The starting design was a 120-residue nanobody set against a bacterial HigB family toxin from a type II toxin-antitoxin system.

Target sequence: MRVISKRPLRDFWQRHPEARPALEDWFRKASAVQAHSFAQLRETFGSADYVDGFTLFDVGGNRYRIAAVVHYDGQRLYVRQVMTHAEYDRNHWRRA

Starting nanobody: QVQLQESGGGLVQAGGSLRLSCAASGSSSISLMIGWYRQAPGKEREFVAGIIGGVTTKYADSVKGRFTISRDNDTVYLQMNSLKPEDTAVYYCAALAVDLDTDDGPKWYWGQGTQVTVSS

Computed backbone of the complex, before any changes:
């Protein structure tokens, strides 16, 4: 899928440099995946969840979360927010 | 910047085997596709085999069943079996890579090539 955009990833690892290798690995996998449904997406991303129109990815084991909107028909993945586990637990990402 | 270095080319008799290697290096770029192209004298460069996203393999019809592409970390291999004189070409490693530190889209990168010669 085409990942849109790279900026949330860059902004996050500027604040959290240790996260960059895991986010780069996620970007490679997300860019290469050709899933046409959430079920097919989970074949590549086994711990992904779907909540309130967002697809949630676990990155770096359980350390980071990516919230995205996935358009399967267009093969596009819109990155909405990149979070630490603690940020995710506070549910602030839903307000955007 | 991605740098690609091929090795393993040479002269082999028809029916023989060769294994090509491609070592990829680069600081900030992520490879979306890596593979092999070849160019015989007087012909256009053609696709041979590729790995998309590190998982999906593709082959040209002319090499299916004889060639196998594989990857081990930053090195990509092309195992070439049952070689024919028609396989004689310069083999190029190629990668489609993206730089995550810029807004630029993906770019193609090419190695310098390695000669494969298959004699009758």
């Amino acid at each position: 899928m085409r990942v849109i955009s790279k900026r949330p990833l860059r902004d996050f690892w500027q604040r959290h440099p240790e996260a960059r290798p895991a986010l780069e690995d996620w970007f490679r996998k997300a860019s290469a995946v050709q899933a046409h449904s959430f079920a097919q997406l989970r074949e590549t991303f086994g711990s992904a969840d779907y909540v309130d129109g967002f697809t949630l990815f676990d990155v770096g084991g359980n350390r980071y979360r990516i919230a995205a909107v996935v358009h399967y028909d267009g093969q596009r993945l819109y990155v909405r927010q990149v979070m630490t586990h603690a940020e995710y637990d506070r549910n602030h990402w839903r307000r955007a | 910047q991605v740098q690609l270095q091929e090795s393993g080319g040479g002269l082999v008799q028809a029916g023989g085997s060769l294994r090509l290697s491609c070592a990829a290096s680069g600081s900030s770029s992520i490879s979306l596709m890596i593979g092999w192209y070849r160019q015989a004298p007087g012909k256009e460069r053609e696709f041979v085999a590729g790995i998309i996203g590190g998982v999906t393999t593709k082959y040209a019809d002319s090499v299916k069943g004889r060639f196998t592409i594989s990857r081990d970390n930053d090195t990509v291999y092309l195992q070439m079996n049952s070689l024919k004189p028609e396989d004689t070409a310069v083999y190029y490693c190629a990668a489609l890579a993206v730089d995550l530190d810029t807004d630029d889209g993906p770019k193609w990168y090419w190695g310098q090539g390695t000669q494969v010669t298959v004699s009758s």

All structures and binding effects described here were inferred by computation, not observed in experiments. Residues are numbered sequentially along each chain, not by an antibody scheme.

The nanobody sat on a helical, largely basic face of the toxin, mainly through CDR3. Its L100 lay against target K6, W13, E24 and F27, and its V98 against target F27. Binder D99, L100, T102 and D104 made backbone hydrogen bonds with target K6 or R10, while D101 and D103 formed salt bridges with target R20 and R10, respectively. From CDR1, I30 rested on target E24, F27 and R28. This design was the first lead.

## Round 1: S31→Q, L100→I, T102→W

The predicted effect of S31→Q in CDR1, with L100→I and T102→W in CDR3, was detrimental to binding, and the starting design remained the current lead. The variant could not be placed reliably on the target. Isoleucine branches closer to the backbone than leucine and may have fitted less well beside target W13 and F27, but the three replacements could not be judged separately.

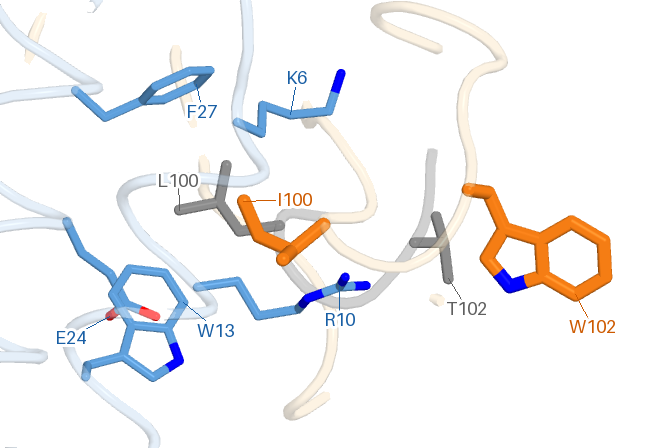
L100→I and T102→W near target K6, R10, W13, E24 and F27, with old side chains gray, new ones orange and target residues blue. Here and below, any dashes link polar atoms that lie close in one sampled model; the description keeps to bonds found in a majority of the models.

## Round 2: L32→F

Grafting L32→F onto the current lead improved its modelled grip, and the replacement was kept. This CDR1 leucine had only grazed target S31, whereas phenylalanine lay against target F27, R28 and S31. The broader, flat ring probably covered helix surface that leucine had left open.

The pose also shifted. Binder S28 met target R10, I30 reached target W13, and framework D74 paired with target R20. Binder D99 and L100 lost their backbone hydrogen bonds, and L100 left target E24.

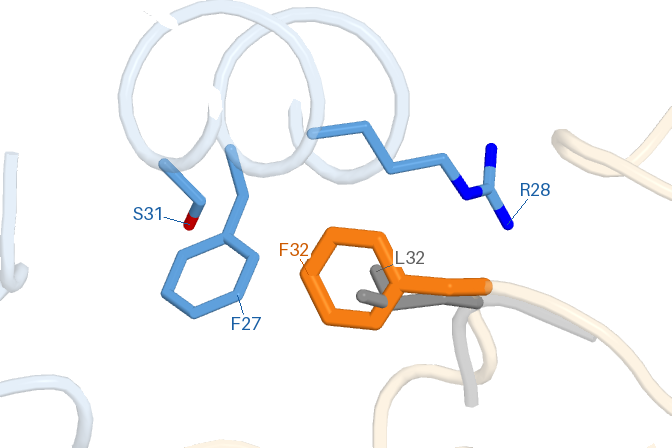
L32→F beside target F27, R28 and S31, with the old binder laid onto the new pose.

## Round 3: D103→E

The binder with D103→E in CDR3 was predicted to be a far weaker hit than the current lead and was dropped. In the shifted pose, D103 had made a backbone hydrogen bond with target R2, on a strand. Glutamate keeps the charge and adds just one methylene, yet no dependable pose emerged. The contacts did not explain so large a loss.

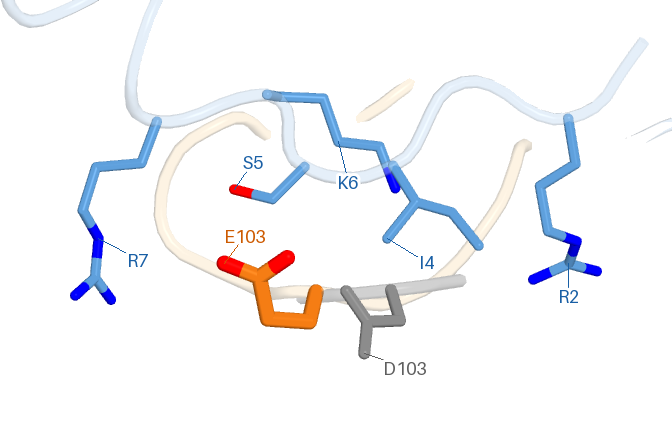
D103→E with target R2, I4, S5, K6 and R7.

## Round 4: G105→R

The computed effect of G105→R in CDR3 was strongly detrimental, so glycine stayed. It had made no lasting contact with the target, and the variant's placement was uncertain. A long, positive side chain may have been unwelcome near this basic face, or may have disturbed the loop.

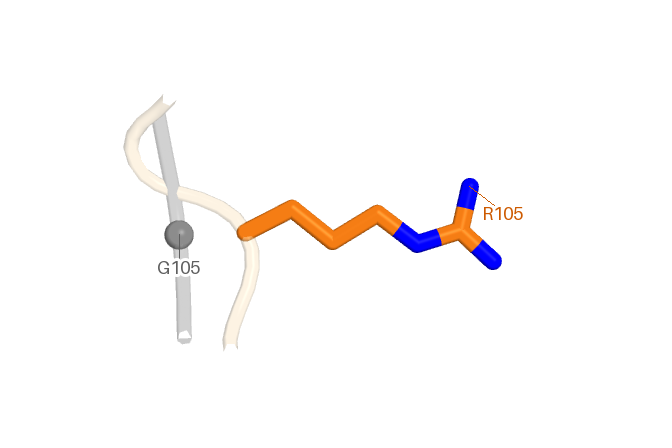
G105→R, with the variant laid onto the earlier pose and no target residue close enough to draw.

## Round 5: G105→S

Putting G105→S into the current lead loosened its predicted grip, and it was set aside. Serine, like glycine, had no consistent partner on the target, but contacts changed elsewhere. Binder D104 gained a salt bridge with target R2, while T102 and D103 lost their backbone hydrogen bonds to target K6 and R2, and D74 parted from target R20. The replacement seemed to act indirectly, through the shape of CDR3.

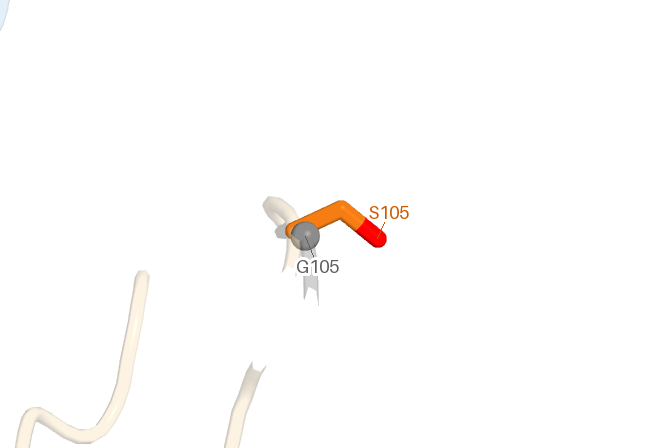
G105→S, with no target residue close enough to draw.

## Round 6: S31→I, F32→L, G53→L

With S31→I and F32→L in CDR1 and G53→L in CDR2, the binder was a weaker predicted hit, and the current lead stood. I31 kept serine's backbone hydrogen bond to target R28, and L53 settled against that arginine. L32 still met target R28 and S31 but lacked phenylalanine's contact with target F27.

Several changes from round 2 were reversed: binder S28 and I30 left target R10 and W13, and D99 and L100 recovered their backbone hydrogen bonds. That pointed to the missing ring, although this round did not isolate it.

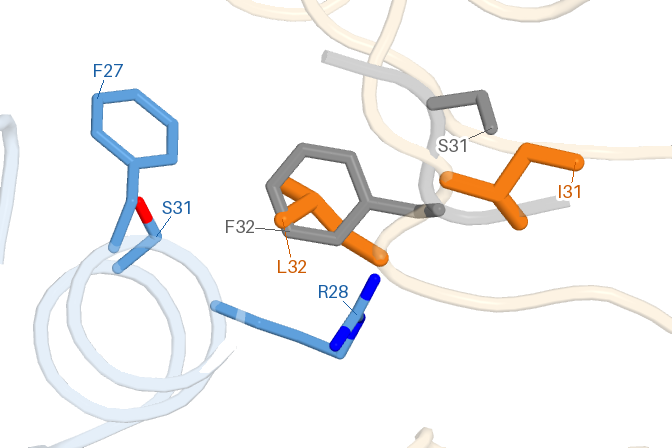
F32→L and S31→I with target F27, R28 and S31.

## Round 7: V98→D

The effect of V98→D in CDR3 on modelled binding was severely detrimental, and it was discarded. Valine had rested against target K6 and F27, and the aspartate variant had no trustworthy pose. Despite the nearby lysine, stripping water from a carboxylate beside an aromatic ring was probably too costly.

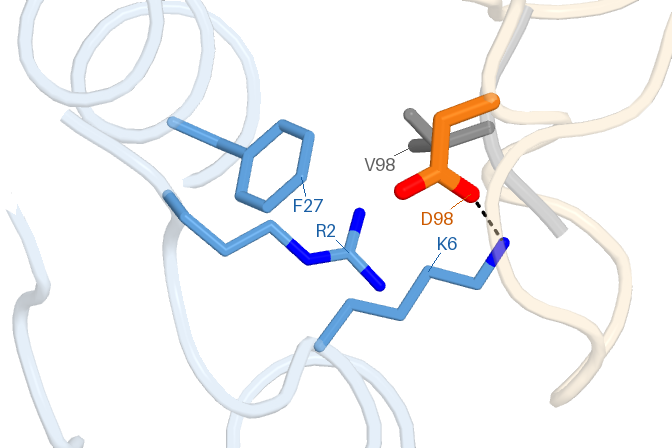
V98→D with target R2, K6 and F27.

## Round 8: S28→D

Grafting S28→D into CDR1 tightened the predicted grip, making this variant the current lead. Serine had lain against target R10. Aspartate instead formed a salt bridge with target R20, and binder S29 gained a backbone hydrogen bond to the same residue. Binder D74 gave up its own bridge to that arginine, and binder R71 no longer sat near the like charge of target R28. Both the new pairing and the relief of repulsion may have helped.

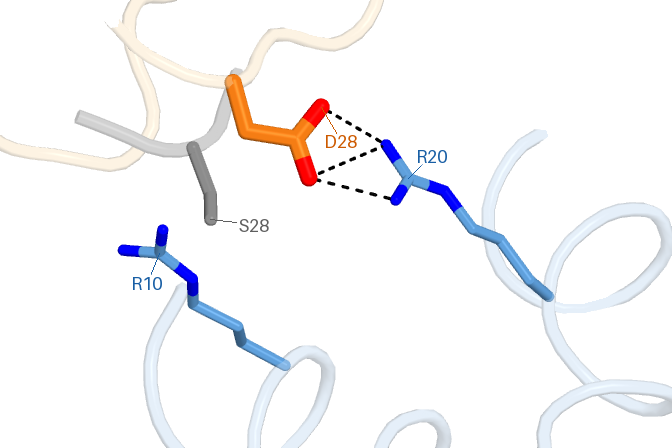
S28→D with target R10 and R20.

## Round 9: D101→E, D103→W, G105→T

The binder carrying D101→E, D103→W and G105→T in CDR3 was computed to be a weaker hit and was not kept. D101 had by now paired with target R10, but E101 found no stable partner. W103 exchanged a backbone hydrogen bond with target R2 for packing against target K6, L9 and F27, while T105, like glycine, only skimmed target R2.

Binder L100, T102 and D104 all lost their contacts with target K6. The tryptophan's new packing apparently did not make up for the loop's other losses.

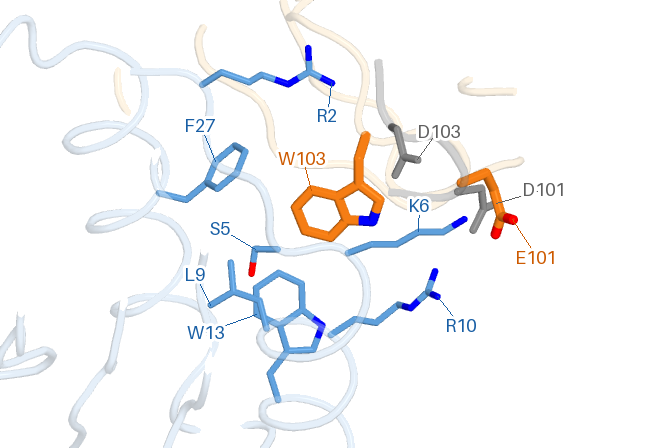
D103→W and D101→E with target residues including R2, K6, L9, R10 and F27.

## Round 10: S31→Y, G53→Y, V98→A, D103→E

The joint effect of S31→Y, G53→Y, V98→A and D103→E on predicted binding was favorable, and all four were carried forward. In CDR1, Y31 retained the backbone hydrogen bond to target R28. In CDR2, Y53 lay against that arginine, which glycine had hardly reached, and aromatic rings generally suit arginine's flat charged group.

In CDR3, A98 preserved valine's contacts with target K6 and F27. E103 only brushed target R2 and K6, losing aspartate's backbone hydrogen bond. D103→E had fared very badly alone in round 3, so its effect seemed to depend on the surrounding sequence. No single replacement could be credited with the gain.

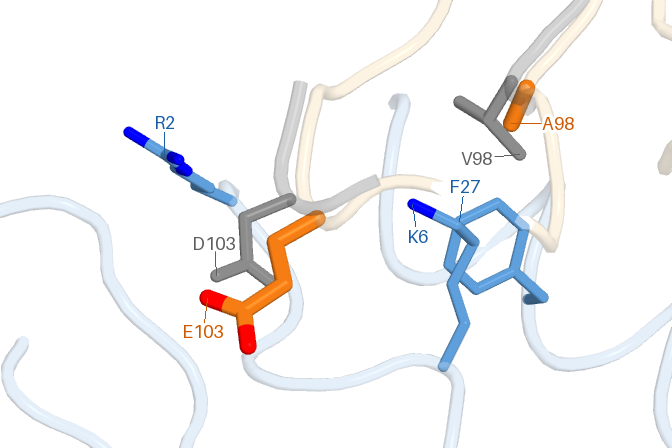
V98→A and D103→E with target R2, K6 and F27.

## Round 11: T102→W

Adding T102→W to CDR3 greatly loosened the current lead's modelled grip, so threonine was retained. Both residues made a backbone hydrogen bond with target K6, leaving the loss unexplained by contacts. The bulky indole may have been hard for the loop to accommodate, which would also fit round 1.

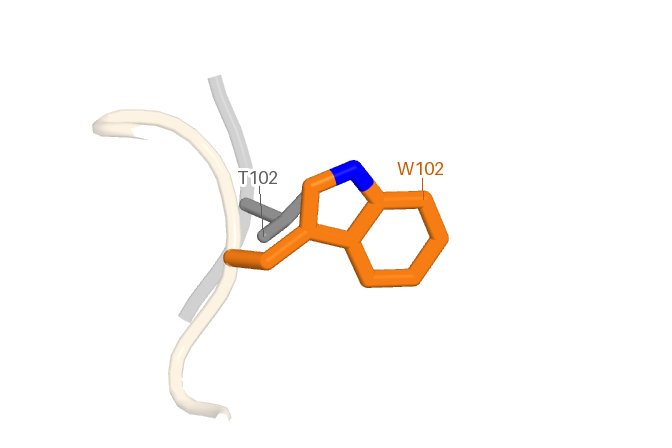
T102→W, with no target residue near enough to be shown.

## Round 12: D104→Y

The binder with D104→Y in CDR3 was a comparable hit to the current lead in the predictions, and aspartate stayed. Tyrosine preserved the backbone hydrogen bond with target K6. This suggested that the main chain's position mattered more here than the side chain's charge or size.

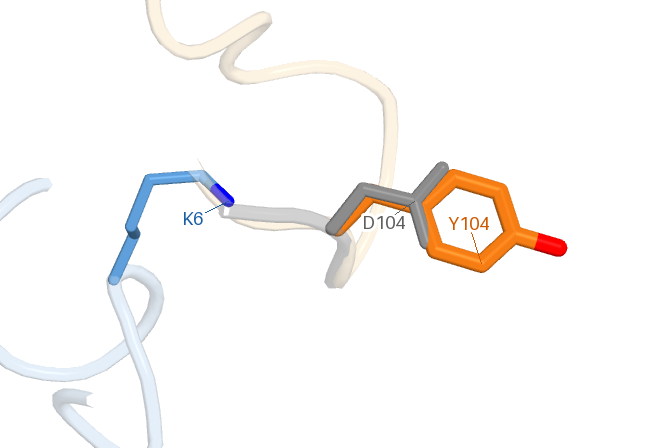
D104→Y with target K6.

## Round 13: L100→D

The predicted effect of L100→D in CDR3 was highly detrimental, and the current lead was unchanged. Leucine had nestled against target K6, R10 and W13, with a backbone hydrogen bond to R10. Aspartate replaced those contacts with salt bridges to target K6 and R10.

Binder D101 lost its bridge to target R10, and A98 left target K6. In CDR1, D28 moved from target R20 to K6 and R10, while S27 gained a backbone hydrogen bond to target R20. Lysine and arginine have long hydrocarbon stems, and with the tryptophan these probably formed a nonpolar seat better filled by leucine than by a charge.

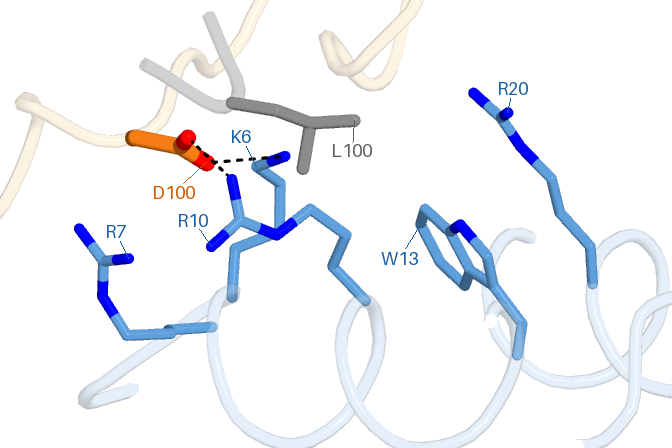
L100→D with target K6, R7, R10, W13 and R20.

## Round 14: D28→F, A98→G, L100→F, T102→S

Grafting D28→F into CDR1 and A98→G, L100→F and T102→S into CDR3 sharply weakened the computed grip, and none was kept. The variant could not be positioned with confidence. It lacked the charge that had paired with target R20 and the methyl that had met target K6 and F27, and it put a larger ring in leucine's place. Any of these, or the trimming of T102, could have contributed.

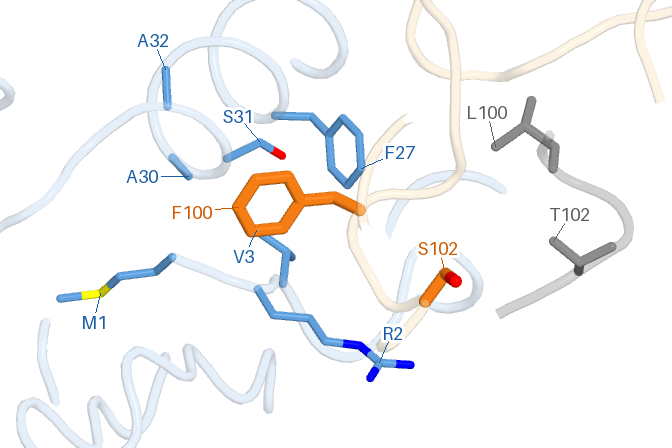
L100→F and T102→S, with the variant laid onto the earlier pose, near target residues including R2, V3, F27 and S31.

## Round 15: G54→P, V55→R, G105→P

The binder with G54→P and V55→R in CDR2 and G105→P in CDR3 was a stronger predicted hit and became the current lead. Positions 54 and 55 had no persistent target contact before or after, and P105 gained only a glancing one with target R2, so contacts explained little. Proline restricts the backbone and may have steadied the loops in useful shapes, but the individual contributions were not separated.

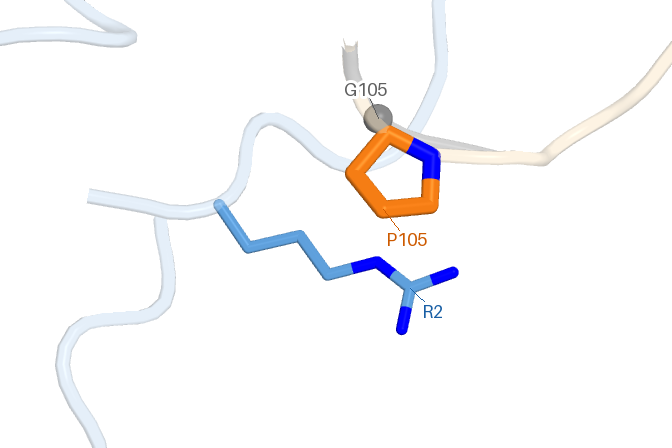
G105→P with target R2.

## Round 16: I30→L, F32→L, Y53→I, L100→S

The combined effect of I30→L, F32→L, Y53→I and L100→S on modelled binding was strongly detrimental, and the current lead held. No reliable pose was found. In CDR1, I30 had covered target W13, E24 and F27, and F32 had covered target F27, R28 and S31. Y53 in CDR2 had leaned on target R28, and L100 in CDR3 on target K6, R10 and W13. Reshaping or shrinking all of them probably removed too much packing.

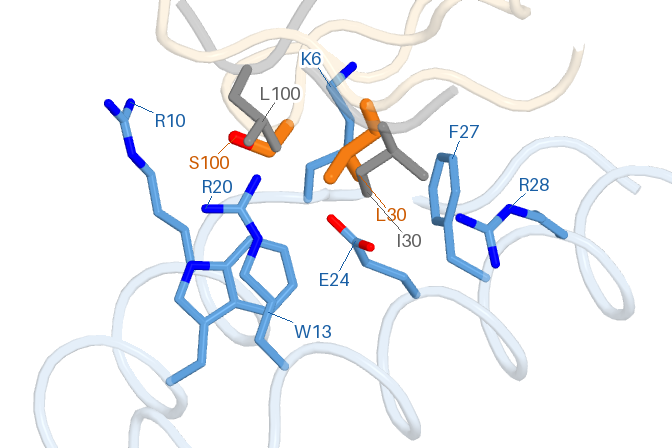
I30→L and L100→S, with the variant laid onto the earlier pose, near target K6, R10, W13, R20, E24, F27 and R28.

## The final design

The best design came from round 15. It was predicted to bind far better than the start, with a confidently modelled interface, and carried S28→D, S31→Y, L32→F, G53→Y, G54→P, V55→R, V98→A, D103→E and G105→P.

Final sequence: QVQLQESGGGLVQAGGSLRLSCAASGSDSIYFMIGWYRQAPGKEREFVAGIIYPRTTKYADSVKGRFTISRDNDTVYLQMNSLKPEDTAVYYCAALAADLDTEDPPKWYWGQGTQVTVSS

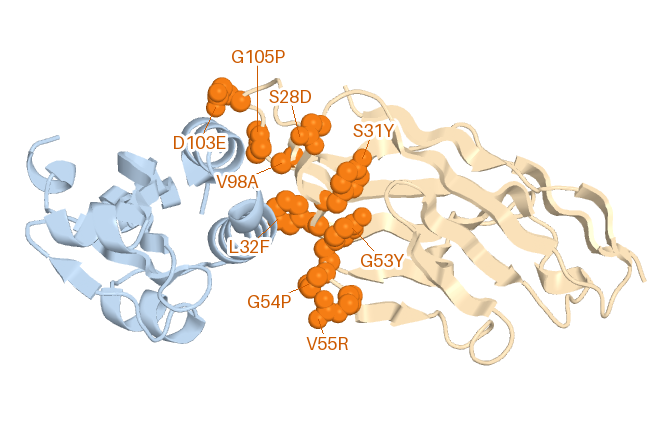
The whole final complex, with the target pale blue, the binder pale orange and side chains that differ from the start as orange spheres.

## What this target wants

The predictions favored a nonpolar center: binder I30 against target W13 and F27, an aromatic ring at 32 against target F27 and R28, a small nonpolar residue at 98, and leucine at 100 among target K6, R10 and W13. Around it, they favored aspartates at 28 and 101, paired with target R20 and R10. Backbone hydrogen bonds completed the final interface, joining binder Y31 to target R28, T102 and D104 to target K6, and E103 to target R2. Position 104 also accepted tyrosine. The tyrosines at 31 and 53, prolines at 54 and 105, arginine at 55 and alanine at 98 were supported only as parts of groups.

The predictions disfavored tryptophan at binder position 102 and arginine or serine at 105, and accepted glutamate at 103 only alongside other changes. They also argued against adding acid everywhere on the strength of this target's positive charge: aspartate helped at 28, but was very costly in place of the nonpolar side chains at 98 and 100.